Sequence edits to a nanobody against a four helix bundle protein from Chloroflexota

The target is a four helix bundle protein from Chloroflexota, with the sequence MPYERLEDLRVYQTAIEIADAIWDETIHWKFFEKDTLGKQLVRAADSISANIAESYGRTGTKDVVHFLIYARGSLYETKDHLEKALRRKLVSPDRGIAILKRLAELAPALNAYITAKRKILRQRPTT
The starting binder is a nanobody, numbered here sequentially from its first residue: QVQLVESGGGLVQAGGSLRLSCAASRRTSNILAMAWFRQAPGKEREFVAKIYMGIDYTTYGDSVKGRFTISRDKGKNTVYLQMDSLKPEDTAVYYCAARVLGPFGPFSGREYYWGQGTQVTVSS
All structures and all changes in binding described here are computed by a model; none has been measured.

The first design carries one edit in CDR2, Y52->R, and is predicted to bind much worse than the starting design, its parent. In the parent, Y52 lies against the target's E17, D20 and A21 and hydrogen-bonds to its D24. The variant has no reliable modelled placement, so R52's contacts are unknown. Arginine's positive charge should suit these acidic neighbors, so the likelier cost is the loss of the aromatic ring.

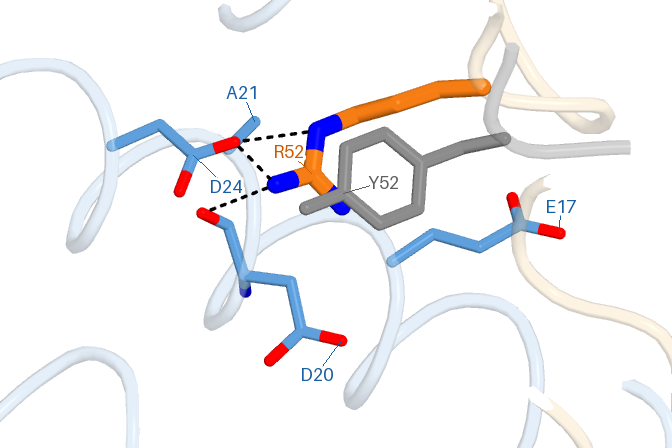
Close-up of Y52->R, with the old side chain gray, the new one orange and the target's E17, D20, A21 and D24 blue. In every panel, a dashed line is a polar contact in that particular model; a bond that most other predictions lack is treated as absent in the text.

The next design combines three neighboring CDR2 edits, G54->L, I55->P and D56->V. The predicted effect is strongly negative, and the parent stays the same. G54 and I55 both make backbone hydrogen bonds to the target's E17, and I55 also bonds through its backbone to R102 while its side chain packs against E17, I18 and R102. D56 only grazes R102. Proline lacks a backbone N-H and leucine adds bulk at a glycine, so the edits may disturb this backbone pairing, but the new pose is too uncertain to show it.

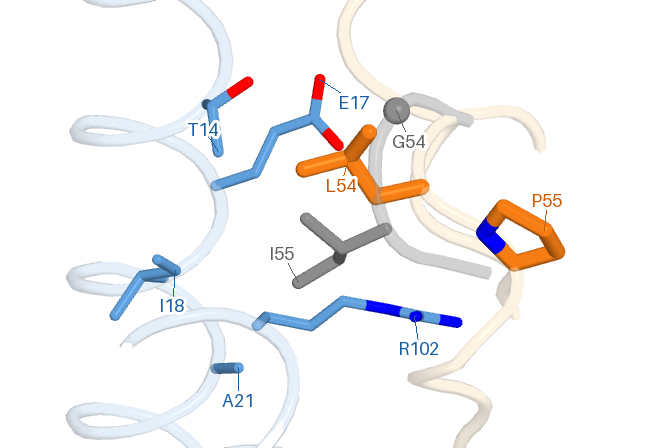
Close-up of I55->P and G54->L, laid onto the parent's pose, with the target's T14, E17, I18, A21 and R102.

Three more CDR2 edits, K50->D, Y52->T and D56->Y, make up the following design, which is predicted to bind much worse than the parent. K50 forms a salt bridge with the target's D24, the same residue that Y52 hydrogen-bonds. Aspartate at 50 would set negative against negative, and threonine at 52 is far smaller than tyrosine; either could contribute. The model settles on no dependable pose, and the edits cannot be separated.

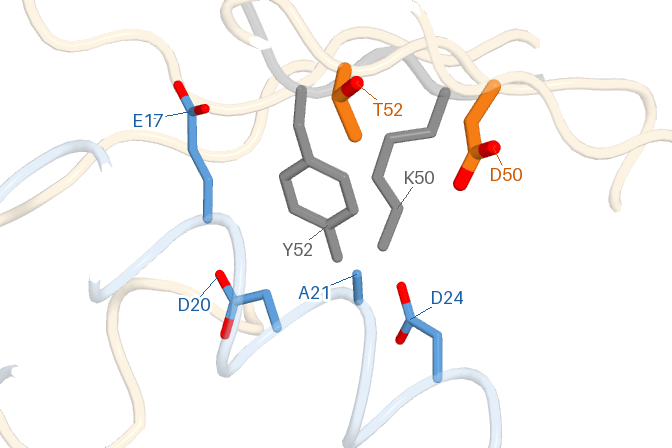
Close-up of Y52->T and K50->D, with the target's E17, D20, A21 and D24.

A single CDR2 edit, T58->I, comes next. This design is predicted to bind better, and it becomes the new parent. Position 58 only brushes the target's R95, before and after, so its own contacts do not explain the gain. The changes lie elsewhere: L32 packs on the target's I16 instead of E17, Y52 gains a hydrogen bond to the backbone of A21, and I55 reaches A98 but gives up its backbone bonds to E17 and R102.

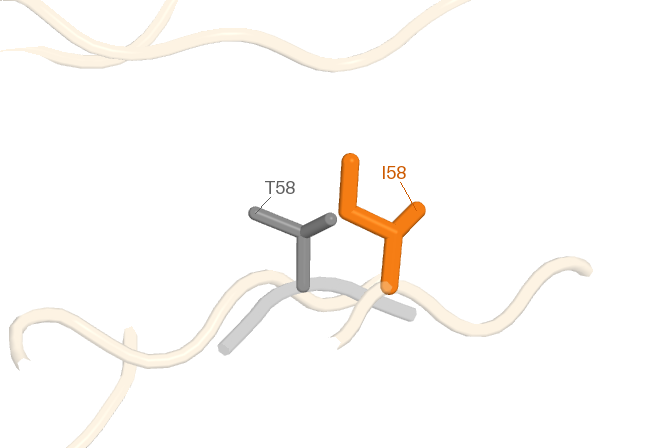
Close-up of T58->I; no target residue is close enough to be drawn.

On this parent, a design with Y52->S and Y57->R in CDR2 and L101->Q in CDR3 is predicted to bind much worse. Y57 packs among the target's A21, D24, E25, R95 and I99 and hydrogen-bonds to E25; L101 sits against E7, Y12, Q13 and I16. The edits remove two aromatic rings and make a greasy contact polar, a plausible combined cost. No new contacts can be read with confidence.

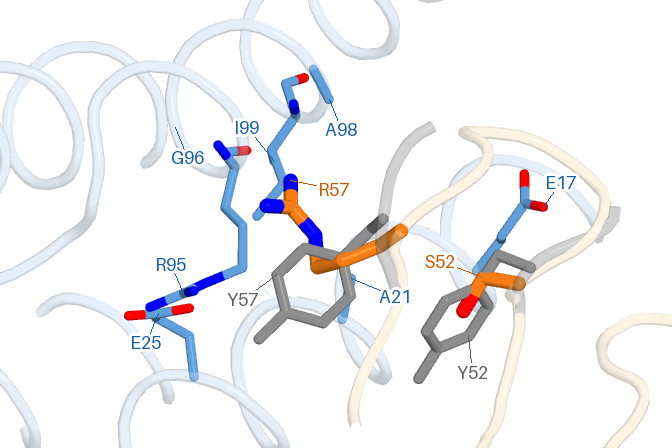
Close-up of Y57->R and Y52->S, laid onto the parent's pose, with the target's E17, A21, E25, R95, G96, A98 and I99.

The design with S29->Y in CDR1, Y57->D in CDR2 and P103->H in CDR3 also has a strongly negative predicted effect. S29 lightly touches the target's R10 and Q13, and P103 packs on E7. At 57, aspartate would lose the ring and place a negative charge near the target's D24 and E25, which probably repels. The model cannot place the variant firmly, and the shares of the other two edits remain unknown.

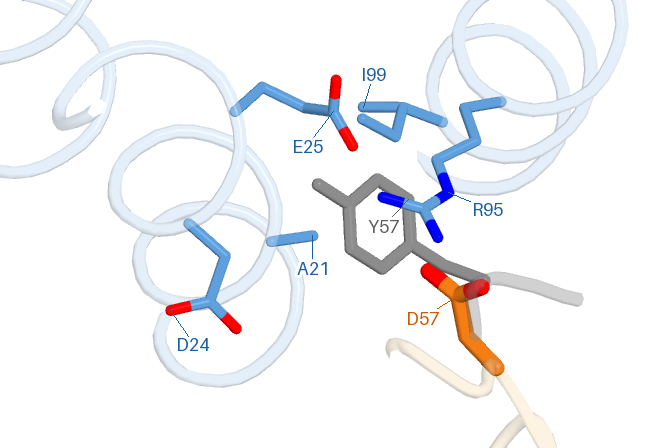
Close-up of Y57->D, with the target's A21, D24, E25, R95 and I99.

Next come K50->D and Y52->F in CDR2 with R99->N in CDR3, a design predicted to bind much worse than the parent. K50 and R99 form salt bridges with the target's D24 and D20. The edits reverse one positive charge and remove the other, while phenylalanine keeps the ring of Y52 but not its hydroxyl. Lost charge pairing is a reasonable explanation, though the uncertain pose leaves it untested.

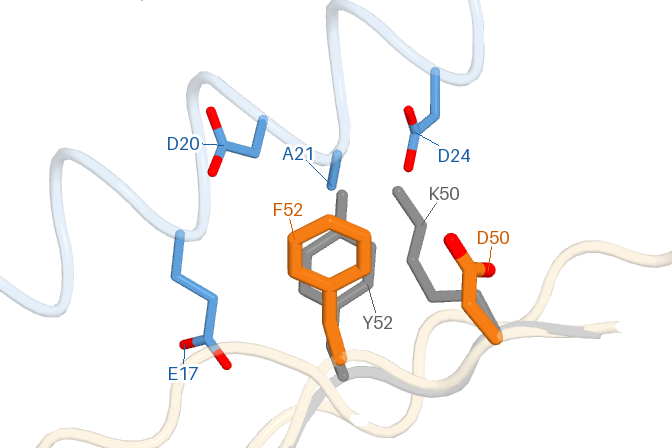
Close-up of Y52->F and K50->D, laid onto the parent's pose, with the target's E17, D20, A21 and D24.

With L32->W in CDR1 and G54->D and Y57->F in CDR2, the design is again predicted to bind much worse. L32 packs on the target's Q13 and I16, and G54 makes backbone hydrogen bonds to E17 and R102. Aspartate at 54 brings a negative charge close to E17, and phenylalanine at 57 cannot keep tyrosine's side-chain hydrogen bonds to E25. Either may hurt, as may the larger ring at 32; no trustworthy pose separates them.

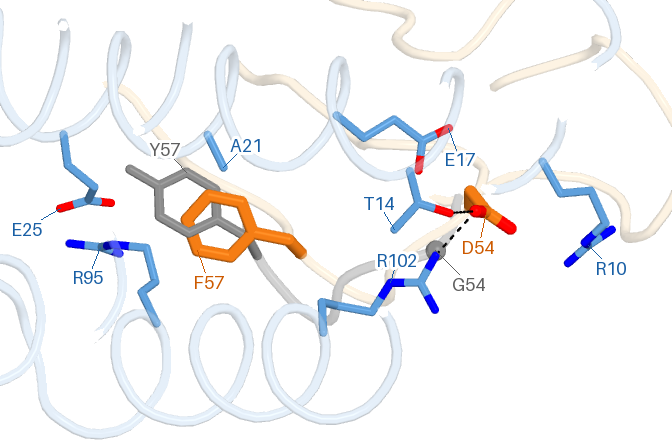
Close-up of Y57->F and G54->D, with the target's R10, T14, E17, A21, E25, R95 and R102.

Another design joins Y57->S in CDR2 to G102->R and P103->L in CDR3, and its predicted effect is strongly negative. Serine is too small to fill the space Y57 occupies between the target's A21, R95 and I99, which is the plainest likely loss. G102 merely grazes E7, on which P103 packs, so the part played by the CDR3 edits is unclear. The variant's own contacts cannot be modelled reliably.

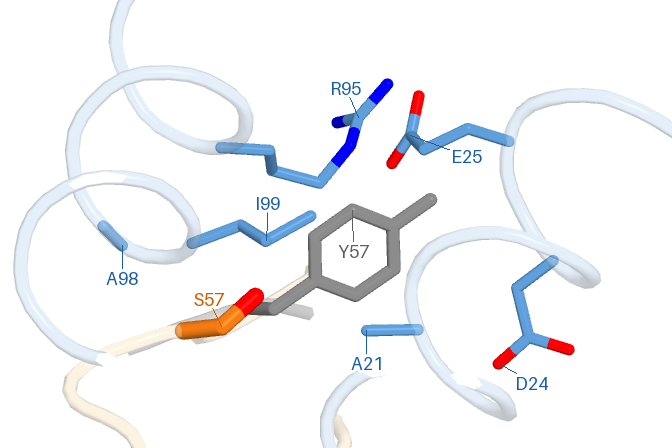
Close-up of Y57->S, with the target's A21, D24, E25, R95, A98 and I99.

Y52->H, G54->H and Y57->N, all in CDR2, give a design that is predicted to bind much worse than the parent. Y52 and Y57 together cover the target's surface from E17 to I99, with hydrogen bonds to D24 and E25. Histidine and asparagine are smaller and would probably cover less of it, while histidine adds bulk at G54. The model offers no firm pose, so the loss cannot be divided among the three.

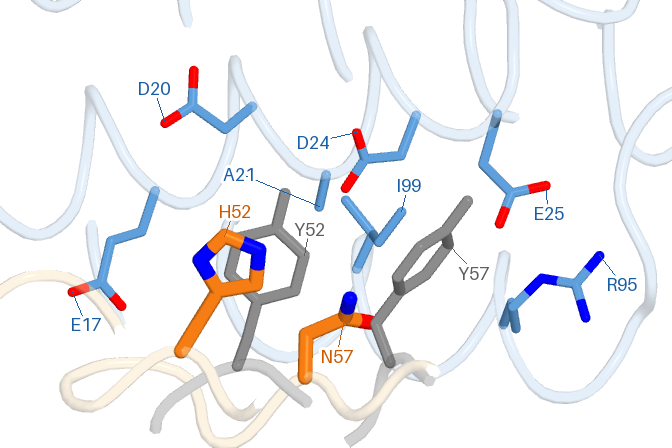
Close-up of Y52->H and Y57->N, with the target's E17, D20, A21, D24, E25, R95 and I99.

The design after that holds L32->T in CDR1 and I55->D and Y57->K in CDR2; it is predicted to bind much worse. I55 packs on the target's E17, I18, A98, I99 and R102. A charged aspartate is poorly suited to the greasy I18, A98 and I99, and lysine at 57 gives up the aromatic ring despite a charge that might suit E25. With no dependable placement, these remain inferences.

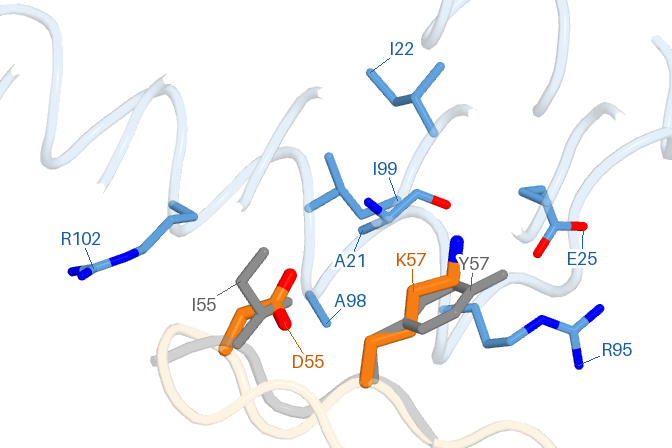
Close-up of I55->D and Y57->K, laid onto the parent's pose, with the target's A21, I22, E25, R95, A98, I99 and R102.

For L32->A in CDR1 with G54->V and I55->R in CDR2, the predicted effect is strongly negative too. Alanine leaves less side chain to cover the target's Q13 and I16. Arginine at 55 puts a positive charge near the target's R102, where repulsion is likely, and swaps a greasy side chain for a charged one. The pose is unresolved, and the three edits are not tested apart.

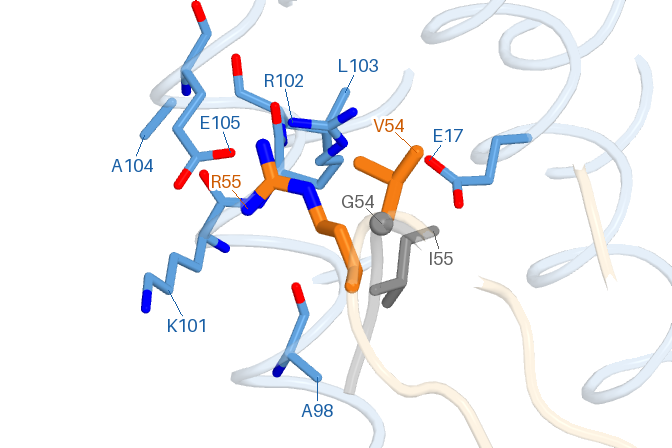
Close-up of I55->R and G54->V, laid onto the parent's pose, with the target's E17, A98, K101, R102, L103, A104 and E105.

G54->F and D56->L in CDR2 and G102->Q in CDR3 form the next design, which is predicted to bind much worse. D56 and G102 only brush the target, at A98 and E7. G54 is more engaged, through its backbone bonds to E17 and R102, so a bulky ring there is the likeliest problem. Still, the variant cannot be placed with confidence, and no edit is isolated.

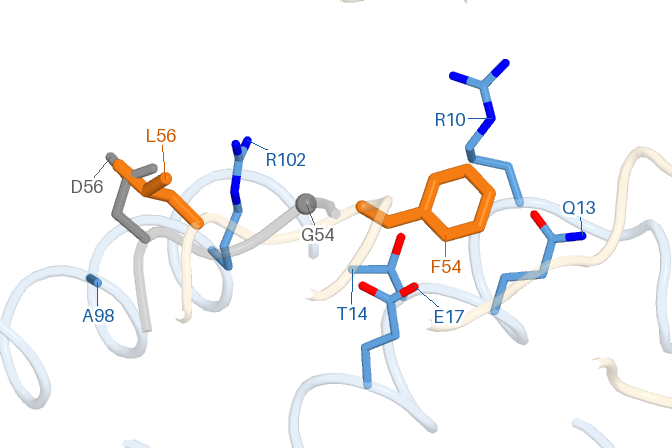
Close-up of G54->F and D56->L, with the target's R10, Q13, T14, E17, A98 and R102.

A design with three CDR2 edits, Y52->R, M53->W and I55->L, is predicted to bind much worse than the parent. M53 barely meets the target's E17, whereas Y52 and I55 are both well packed. The lost ring at 52 is a likely contributor, as it was when Y52->R was tried alone on the starting design. What the tryptophan and leucine do is hidden by the unreliable pose.

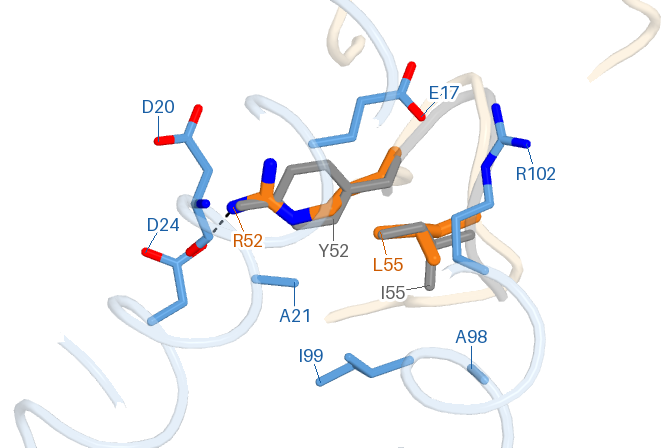
Close-up of Y52->R and I55->L, with the target's E17, D20, A21, D24, A98, I99 and R102.

Y52->I and G54->R in CDR2 and P103->E in CDR3 come together in a design whose predicted effect is strongly negative. Isoleucine stays greasy but cannot hydrogen-bond to the target's D24 through its side chain, and glutamate at 103 would face the target's E7 with like charge. Arginine also adds bulk at G54. Any of these could matter, and the model gives no settled contacts to choose between them.

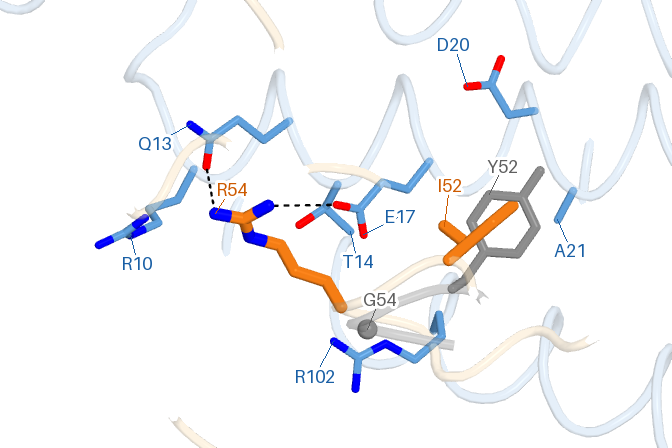
Close-up of Y52->I and G54->R, with the target's R10, Q13, T14, E17, D20, A21 and R102.

The next design has L32->V in CDR1, M53->P in CDR2 and G105->N in CDR3. It is predicted to bind better, and it replaces the parent. V32 stays greasy and packs on the target's Q13 and E17 rather than Q13 and I16; P53 still only touches E17, and N105, like G105, has no steady contact. Elsewhere, S29 gains a backbone hydrogen bond to Q13 and I55 one to E17, while Y52 adds packing on D24 but loses its bond to the backbone of A21, and I55 leaves A98 and I99. The gain belongs to the set; no single edit can claim it.

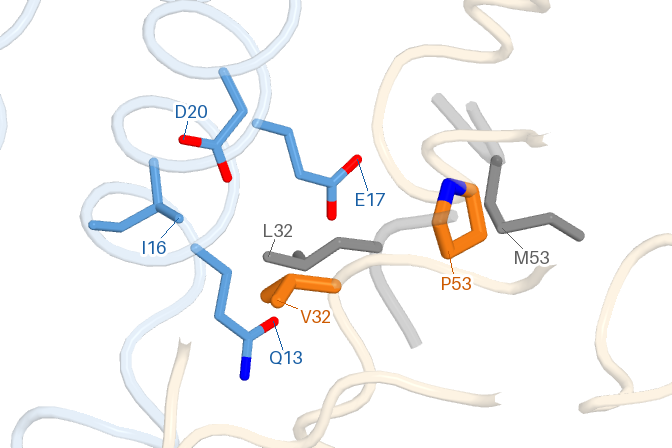
Close-up of L32->V and M53->P, with the target's Q13, I16, E17 and D20.

Against this new parent, S29->T in CDR1, Y57->V in CDR2 and L101->V in CDR3 give a design that is predicted to bind worse, though this time the pose is readable. T29 keeps the backbone bond to the target's Q13 and adds a hydrogen bond to D8, and V101 keeps E7 and Y12 and adds I16. V57, however, only grazes A21, A98 and I99, losing the packing on R95 and the hydrogen bond to E25. The smaller, nonpolar side chain at 57 is therefore the likeliest cause.

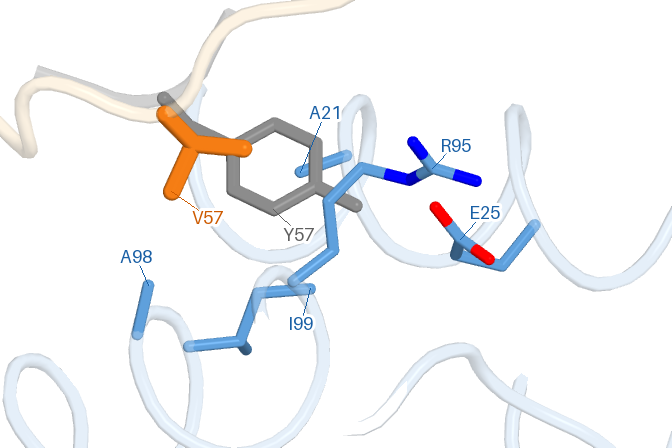
Close-up of Y57->V, with the target's A21, E25, R95, A98 and I99.

The last design makes one CDR2 edit, I55->L, and is predicted to bind worse, so the parent stands. I55 makes backbone hydrogen bonds to the target's E17 and R102 and packs on E17, I18 and R102. L55 loses both bonds and shifts its packing to A98, I99 and R102. G54 gains a backbone bond to R102, and Y57 one to the backbone of E25, but these apparently do not compensate. Leucine is equally greasy, so side-chain shape seems to matter here.

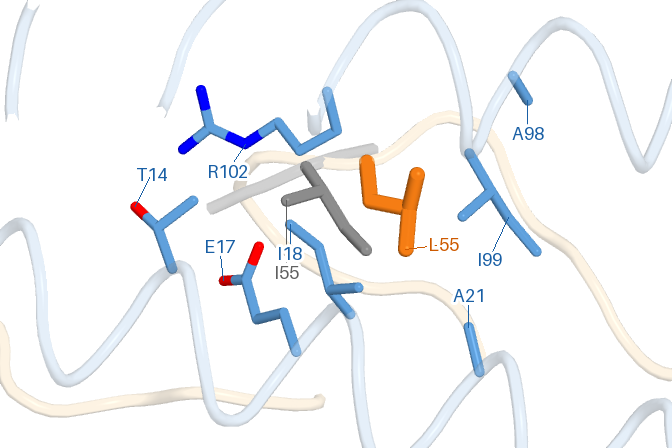
Close-up of I55->L, with the target's T14, E17, I18, A21, A98, I99 and R102.

The overall best is thus the design carrying L32->V, M53->P, T58->I and G105->N, which is predicted to bind much better than the starting design, with a confidently modelled interface. Its sequence is QVQLVESGGGLVQAGGSLRLSCAASRRTSNIVAMAWFRQAPGKEREFVAKIYPGIDYITYGDSVKGRFTISRDKGKNTVYLQMDSLKPEDTAVYYCAARVLGPFNPFSGREYYWGQGTQVTVSS

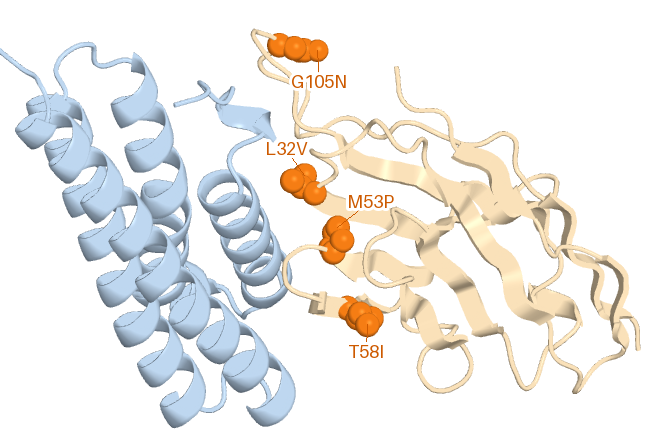
The whole final complex, with the target pale blue, the binder pale orange and the side chains that differ from the start as orange spheres.

The predictions favor a binder that lays CDR2 across the target's helices, with CDR1 and CDR3 beside it. Position 52 wants tyrosine: every replacement tried is predicted to do much worse, and arginine does so even alone. Position 57 also appears to want tyrosine, for both its ring and its hydrogen bond to the target's E25, though it was never edited alone. Isoleucine suits 55, where even leucine alone is predicted to be worse. Glycine at 54 looks best left alone, since all larger residues there came in failing sets.

Positive charges at 50 and 99 match the target's D24 and D20, and aspartate at 50 is best avoided, with the caution that other edits always came with it. Position 32 accepts a modest greasy side chain such as valine, while tryptophan, threonine and alanine appeared only in poor combinations. A greasy residue also seems to fit at 101, and the proline at 103 is safest kept, on weaker evidence. Position 58 favors isoleucine, for reasons the contacts do not reveal. In general, avoid adding negative charge near the target's E17, D20, D24 and E25, and avoid trading the two CDR2 tyrosines for smaller side chains.